A tyrosine on a helix, with acidic side chains close by, marks the site on this GGDEF domain-containing protein from Rossellomorea. The binder is a nanobody, numbered sequentially rather than by an antibody scheme. Every structure and outcome here comes from computation, not experiment.

Target sequence: MKEKVDRELVILANQDDLTGVLNRRAFTRSAEEFVRHNEKGMQHSFLLFDVDHFKQINDTYGHLAGDQVLQDMSTTIQGQLTDKDLFGRYGGDEFAILLVDKGIEASNRFTEQLISSLHSTKSTVPYQVSIGITTFETSTLEELYACCDEALYEAKKAGRNQFKRW

Starting nanobody: QVQLQESGGGLVQPGGSLRLSCAASGSISSLDSMGWYRQAPGKQREPVAISPHRGDPEYAEPVKGRFTISRDNAQNKVYLQMNSLKPEDTAVYYCWLDRHYLASESWGQGTQVTVSS

The predicted pose of the binder on its target:
């Protein structure tokens, strides 16, 4: 009983209520610890993405439909991650992934498969994402976020529903 | 960690204007969200104006069209221009900073704004 209650309190502190992925505080803490203590010699990738036209989805179909899109997307993506990967929600429709031990080629394939899987989901409201990606051996969370934020902007300018590498 | 210092509060008549200023002790970048919250006596602290790390400024409904937030990242400052002030705007105004990429918040000590004839 006490151990179960403690486990539930940890989940509430670390997980996003809607999607069950890491909340912003837990994701940033875990990602920063990983990057700070990561040893040289392995490549990893950082992804930042959001749902294309998410405000329009909410305005057209209502907030319940928007919530369901985020839940469907999150569940679909979680099925493609390993236990070592980090997946979190920054807020609204903004999400991030840290892919452990995936360099440029592997993360490109992962991201292509991610976009393809979202096109084939059984959501009643179709949706797409735009993604910024970068690959690193050593970095800071600030640098990773800044690089991916710029790449995400470029993906949107290039027509959305795609990724750009920084 | 980052220290925020507000200034510019005071006593003003209804219909008047004030400009609040907030100085940060550390560097501020476009990746940071900044803003202003307020707390009237007996009420919960509420957002007033937010300059998010991405997107346009957001305003609470009671202040739309009257208040304007602006940032000077090079000087590590954020401002709140408050026009057409009403007695219900009376509150302690707090500067707020969120390092969005780190989920790290900072708050100022607050500056009193009093709107009274």
């Amino acid at each position: 009983m006490k151990e179960k209650v403690d486990r539930e309190l940890v989940i509430l502190a670390n997980q996003d209520d809607l999607t069950g992925v890491l909340n912003r505080r837990a994701f940033t803490r875990s990602a920063e610890e990983f990057v700070r203590h990561n040893e040289k010699g392995m490549q990893h990738s950082f992804l930042l993405f959001d749902v294309d036209h998410f405000k329009q989805i909410n305005d057209t179909y209502g907030h319940l439909a928007g919530d369901q899109v985020l839940q469907d997307m999150s569940t679909t993506i979680q099925g493609q991650l390993t236990d070592k990967d980090l997946f979190g929600r920054y807020g609204g429709d903004e999400f991030a992934i840290l892919l452990v031990d995936k360099g440029i080629e592997a993360s490109n394939r992962f991201t292509e498969q991610l976009i393809s899987s979202l096109h084939s989901t059984k959501s009643t409201v179709p949706y797409q994402v735009s993604i910024g990606i970068t690959t690193f051996e050593t970095s800071t969370l600030e640098e990773l976020y800044a690089c991916c934020d710029e790449a995400l902007y470029e993906a949107k300018k290039a027509g959305r529903n795609q990724f750009k590498r920084w | 960690q980052v220290q925020l210092q507000e200034s510019g509060g005071g006593l003003v008549q209804p219909g008047g204007s004030l400009r609040l200023s907030c100085a940060a002790s550390g560097s501020i970048s476009s990746l940071d969200s900044m803003g202003w919250y307020r707390q009237a006596p007996g009420k919960q602290r509420e957002p007033v104006a937010i300059s998010p790390h991405r997107g346009d400024p957001e305003y609470a409904e009671p202040v739309k069209g009257r208040f304007t937030i602006s940032r000077d990242n090079a000087q590590n400052k954020v401002y709140l221009q408050m026009n057409s002030l009403k007695p219900e705007d009376t509150a302690v105004y707090y500067c707020w900073l969120d390092r969005h990429y780190l989920a790290s918040e900072s708050w100022g000590q607050g500056t009193q704004v009093t709107v009274s004839s």

Initially, the nanobody's CDR3 meets target residues including Arg24, Tyr90 and that helical tyrosine, Tyr145, which CDR1 and CDR2 also touch. Each round mutates the parent, the best nanobody so far.

## Round 1

What does Arg54→Met do in CDR2?

It is computed to be unfavorable. Arginine forms salt bridges with the target's Asp50, Glu94 and Asp149, despite nearby Lys156. The variant has no reliable pose, plausibly because neutral methionine cannot pair with these acids.

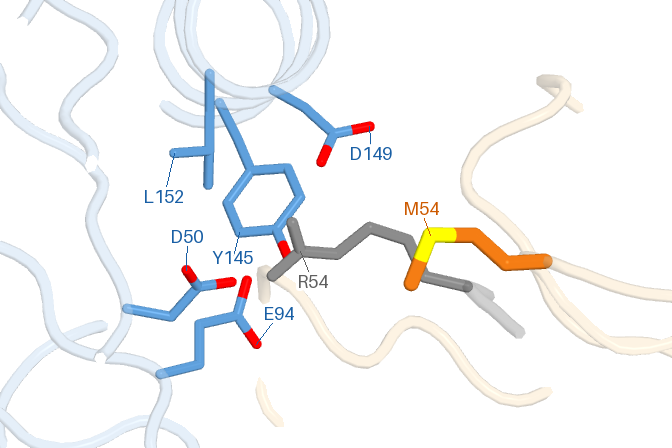
Arg54→Met, with the old side chain gray, the new one orange, and target residues including Asp50, Glu94 and Asp149 blue. The close-ups each come from a single predicted structure, whose polar contacts are dashed; the description keeps to bonds found in a majority of the models.

## Round 2

How does Asp32→Tyr fare in CDR1?

It comes out ahead in the prediction and is carried forward. Neither residue touches the target consistently, so the contacts do not explain the gain.

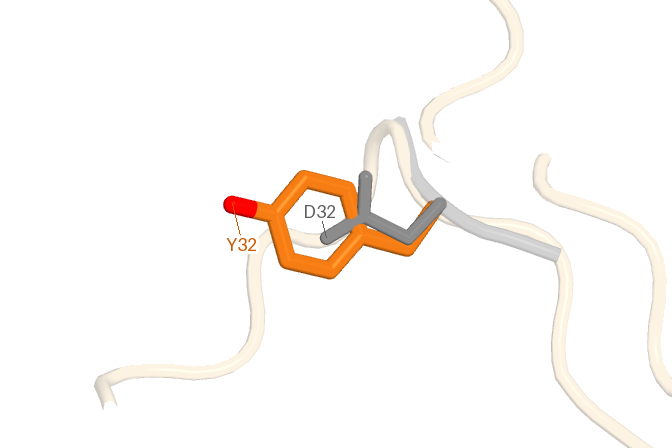
Asp32→Tyr, with no target residue close enough to draw.

## Round 3

What follows from Leu102→Met in CDR3?

The modelled interface deteriorates. Methionine still rests against the target's Leu141 and adds Tyr145, but the backbone hydrogen bond to Thr28 disappears. Elsewhere, new bonds to target Glu142 apparently fail to offset hydrogen bonds lost to Arg24 and Tyr145.

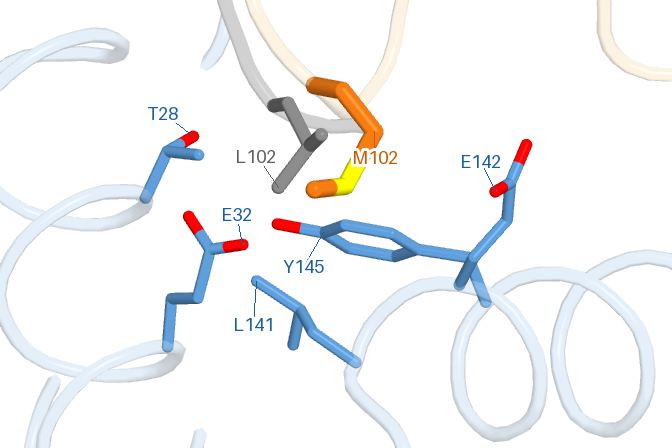
Leu102→Met beside target Thr28, Leu141 and Tyr145.

## Round 4

What happens with Tyr101→Lys in CDR3?

It is predicted to weaken binding greatly. Tyrosine lies against the target's Glu142 and Tyr145, hydrogen-bonding to Glu142 and, through its backbone, to Tyr90. Lysine yields no dependable pose, suggesting that a nearby acid is not enough to accommodate a long, charged chain.

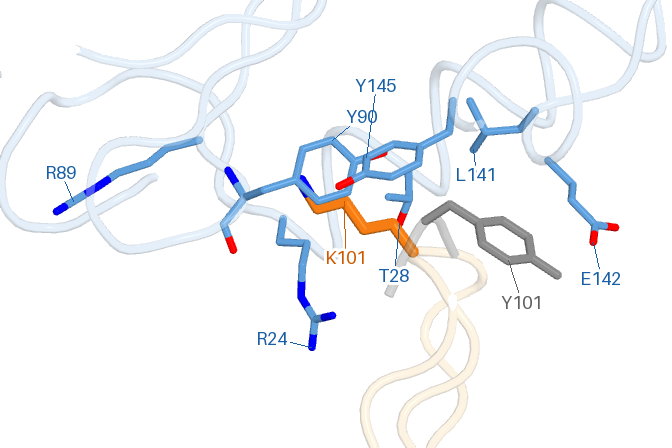
Tyr101→Lys laid onto the parent's pose, near target Tyr90, Glu142 and Tyr145.

## Round 5

How do His100→Trp and Leu102→Met fare together in CDR3?

The predicted effect is positive, and both mutations are kept. Tryptophan retains histidine's backbone bond to target Arg24, its bond to Glu94 and its packing against Tyr90 and Tyr145. It trades side-chain hydrogen bonds to Arg24 and Tyr145 for packing against Arg24.

Methionine keeps the backbone bond to target Thr28 but loses leucine's Leu141 contact. Since it was unfavorable alone, the larger ring at 100 probably supplies the gain.

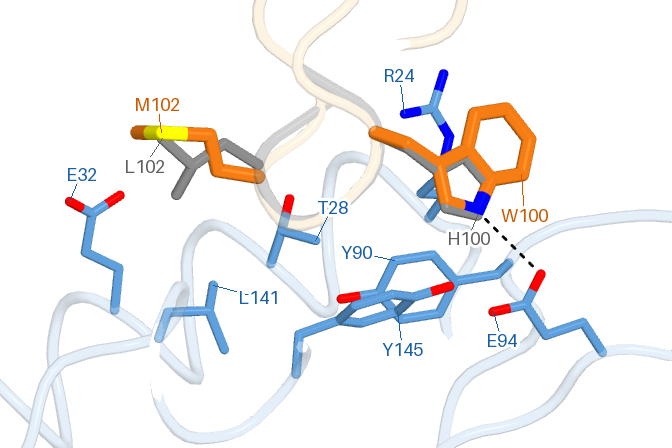
His100→Trp and Leu102→Met among target Arg24, Thr28, Tyr90, Glu94 and Tyr145.

## Round 6

What is the effect of Tyr101→Trp?

It comes out behind in the prediction. Tryptophan keeps the backbone bond to target Tyr90 and the packing against Glu142 and Tyr145, and adds Leu141. The extra contact does not explain the setback, though the added bulk may fit awkwardly.

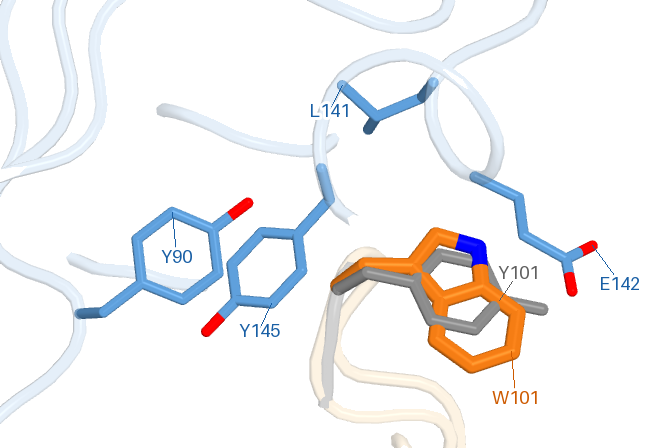
Tyr101→Trp beside target Tyr90, Leu141, Glu142 and Tyr145.

## Round 7

What does Trp100→Arg do?

The predicted effect is strongly negative. Tryptophan sits against the target's Arg24, Tyr90 and Tyr145, whereas the variant cannot be placed reliably. Arginine could in principle pair with target Glu94, but losing the ring and bringing positive charge toward Arg24 may cost more.

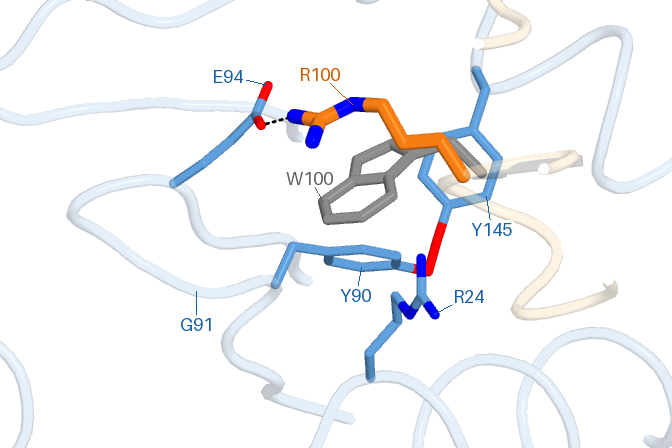
Trp100→Arg among target Arg24, Tyr90, Glu94 and Tyr145.

## Round 8

How does Met102→Phe compare with the parent?

It is computed to be highly unfavorable. Methionine's backbone bonds to target Thr28, while phenylalanine leaves the pose uncertain. A rigid ring may fit beside the target's helices less easily than leucine or methionine.

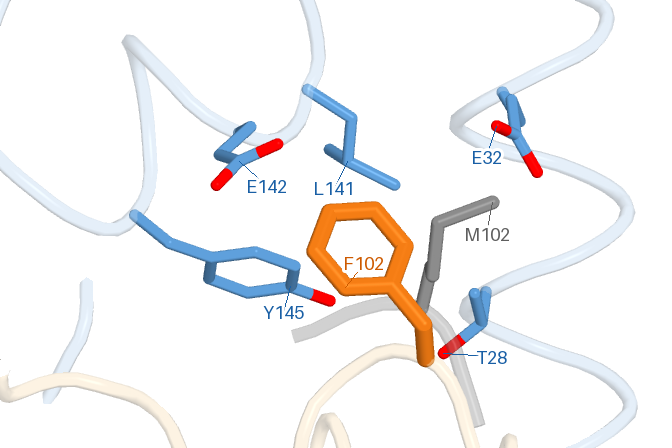
Met102→Phe near target Thr28, Glu32 and Leu141.

## Round 9

What comes of Arg54→Gly?

The modelled interface deteriorates sharply. Arginine's salt bridge to target Asp149 goes, and glycine makes no lasting contact. Together with the methionine result, this suggests that positive charge matters here; glycine may also loosen the loop.

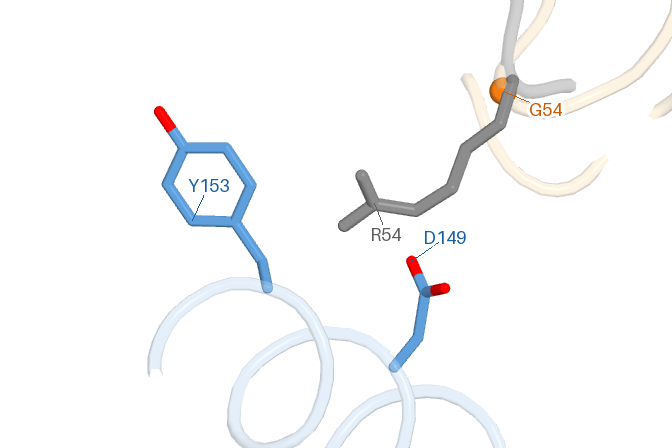
Arg54→Gly beside target Asp149 and Tyr153.

## Round 10

What does Ala103→Tyr do in CDR3?

It comes out far behind in the prediction. Alanine nestles against the target's Arg24 and Thr28, and tyrosine gives no convincing pose. There is probably too little room against this helix for a ring.

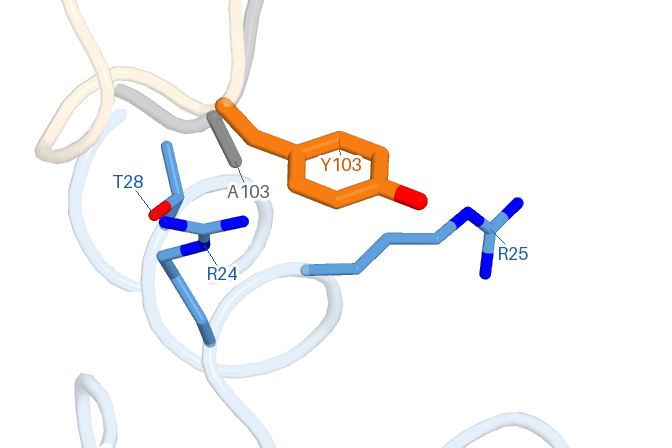
Ala103→Tyr beside target Arg24, Arg25 and Thr28.

## Round 11

How does Trp100→Gly fare?

It is predicted to weaken binding severely, and no clear pose emerges. Glycine has no side chain to replace the packing against target Arg24, Tyr90 and Tyr145 or the bond to Glu94, which likely accounts for the loss.

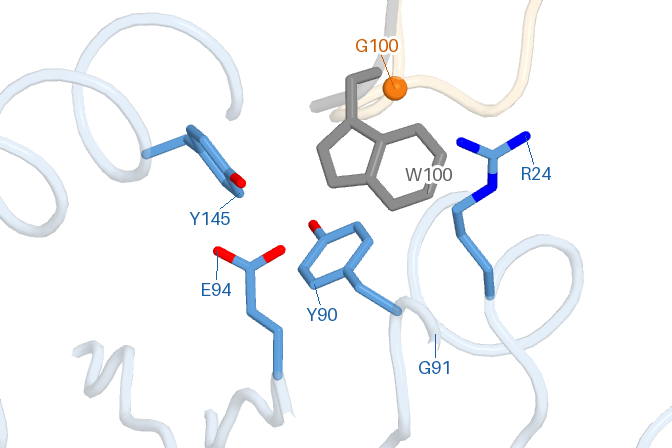
Trp100→Gly among target Arg24, Tyr90, Glu94 and Tyr145.

## Round 12

What happens with Tyr101→Ala?

The modelled interface improves, and this becomes the parent. Alanine preserves the backbone bond to target Tyr90 and still touches Glu142 and Tyr145, so the ring appears dispensable.

The smaller residue may let the loops settle differently. The binder's His53 gains a hydrogen bond to target Glu94, and its Arg99 a salt bridge to Glu142. Its Met102 gains contact with target Glu32 but loses the Thr28 bond.

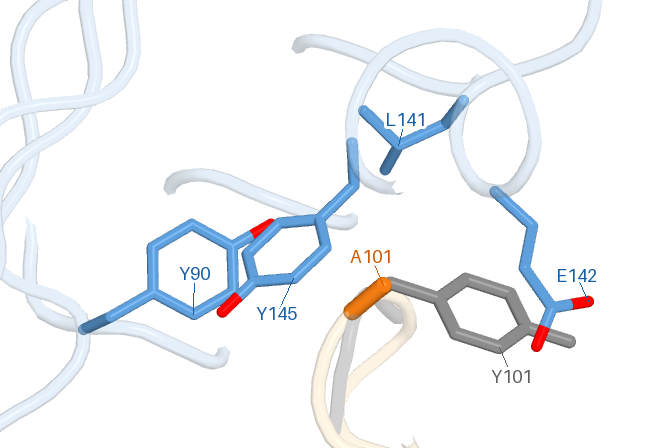
Tyr101→Ala beside target Tyr90, Glu142 and Tyr145.

## Round 13

What is the effect of Trp100→Gln?

It is computed to be very unfavorable. Glutamine hydrogen-bonds to target Arg24 and Glu94 and still meets Tyr90 and Tyr145, but loses the backbone bond and packing with Arg24. Polar contacts seem a poor substitute for tryptophan's broad surface.

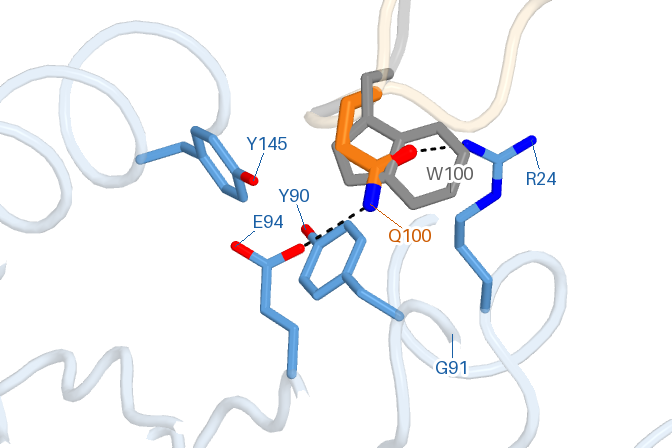
Trp100→Gln among target Arg24, Tyr90, Glu94 and Tyr145.

## Round 14

What follows from Asp98→Leu in CDR3?

The predicted effect is large and negative. Aspartate forms a salt bridge with target Arg24, which leucine only grazes. The binder also loses Trp100's backbone bond to Arg24 and His53's bond to Glu94, so the charge pair may steady the wider interface.

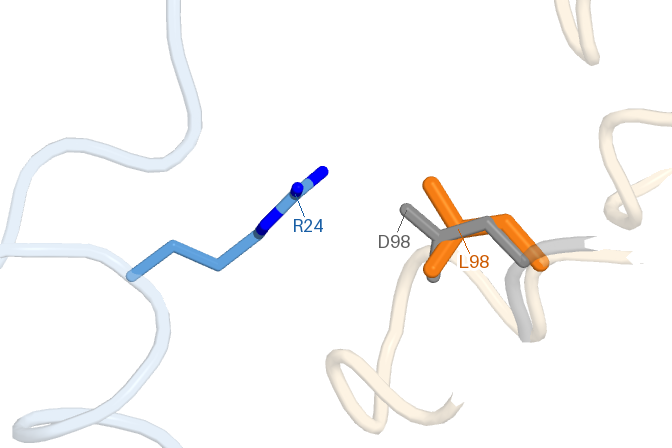
Asp98→Leu beside target Arg24.

## Round 15

How does Ala101→Arg compare with the parent?

It falls far behind in the prediction. Alanine's backbone bond to target Tyr90 and its fit against Glu142 and Tyr145 give way to an uncertain pose. As with lysine, a long cationic chain seems ill suited here.

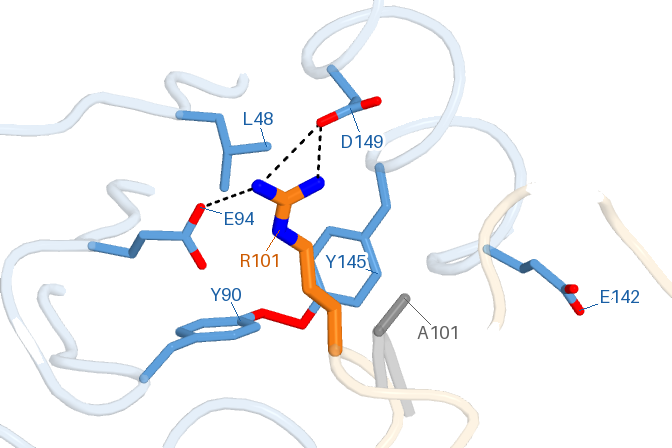
Ala101→Arg near target Tyr90, Glu94, Glu142 and Tyr145.

## Round 16

What do Trp100→Arg and Ala101→Phe do together?

The modelled interface deteriorates greatly. Both parent residues engage target Tyr90 and Tyr145, but the variant has no trustworthy pose. Arginine alone was already very unfavorable, so phenylalanine's share is unknown.

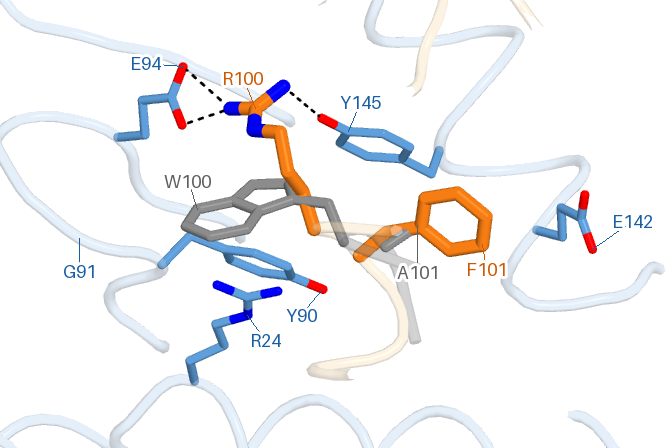
Trp100→Arg and Ala101→Phe among target Arg24, Tyr90, Glu142 and Tyr145.

## Round 17

What comes of pairing Trp100→Gly with Ala101→Phe?

The pair is predicted to weaken binding sharply. The parent's backbone bonds to target Arg24 and Tyr90 give way to an unsettled pose. A ring at 101 apparently cannot replace the one removed from 100.

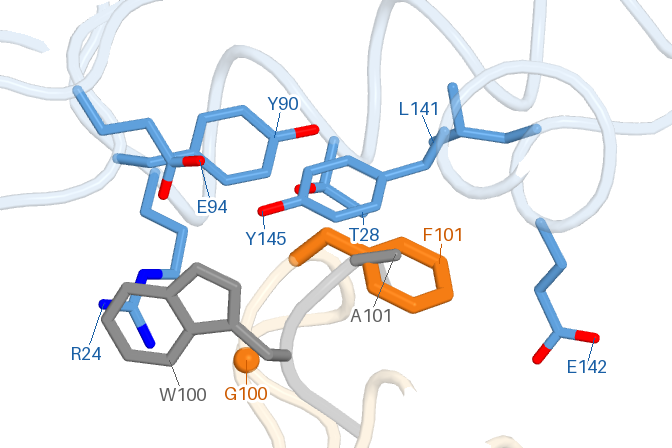
Trp100→Gly and Ala101→Phe among target Arg24, Tyr90, Glu142 and Tyr145.

## Round 18

How do Arg99→Tyr and Trp100→Glu fare together?

They are computed to be unfavorable. Position 99 swaps its salt bridge with target Glu142 for a backbone bond to Arg24. Glutamate at 100 keeps the backbone bond to Arg24 and both touches and hydrogen-bonds to Tyr145, but loses the Glu94 bond and the packing against Arg24 and Tyr90.

The binder's Arg54 gains contacts with target Glu150 and Tyr153, perhaps softening the loss. Neither mutation's share can be isolated.

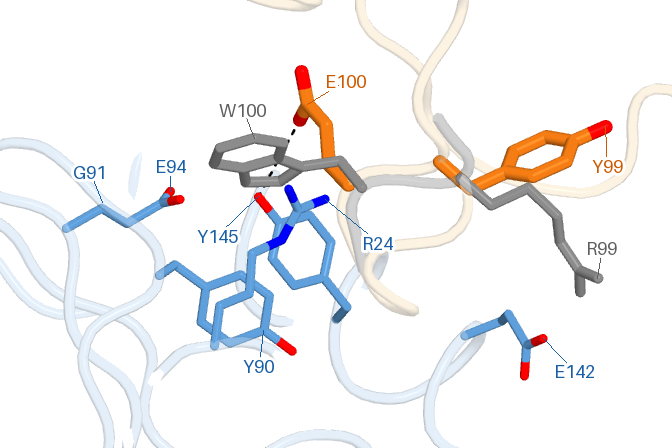
Arg99→Tyr and Trp100→Glu among target Arg24, Tyr90, Glu94, Glu142 and Tyr145.

## The resulting design

Which nanobody is best overall?

The design from round 12, carrying Asp32→Tyr, His100→Trp, Tyr101→Ala and Leu102→Met, comes out far ahead of the start in the prediction, with a confidently modelled interface.

Final nanobody: QVQLQESGGGLVQPGGSLRLSCAASGSISSLYSMGWYRQAPGKQREPVAISPHRGDPEYAEPVKGRFTISRDNAQNKVYLQMNSLKPEDTAVYYCWLDRWAMASESWGQGTQVTVSS

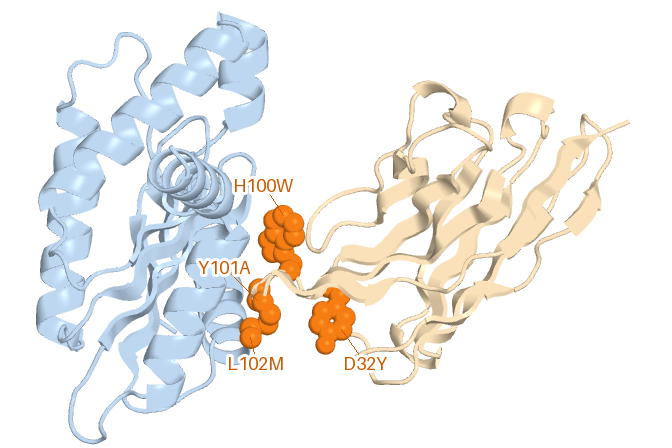
The final complex, with the target pale blue, the binder pale orange and the side chains that differ from the start as orange spheres.

## The target's preferences

What does this target want from a binder?

The predictions favor tryptophan at binder position 100, lying against the target's Arg24, Tyr90 and Tyr145 and bonding to Glu94. Around it they favor complementary charges: binder Asp98 for target Arg24, and binder Arg54 for target Asp149. The binder's Leu31, His53 and Arg99 add contacts, though none is tested alone, and its Tyr32 is preferred to aspartate without any steady contact.

Beside the tryptophan, the predictions favor modest size: alanine at 101, whose backbone bonds to target Tyr90, a nonaromatic hydrophobic chain at 102, and alanine at 103. They disfavor lysine, arginine or large rings at 101, phenylalanine at 102, tyrosine at 103, removing the charge at 54 or 98, and every tested replacement of Trp100.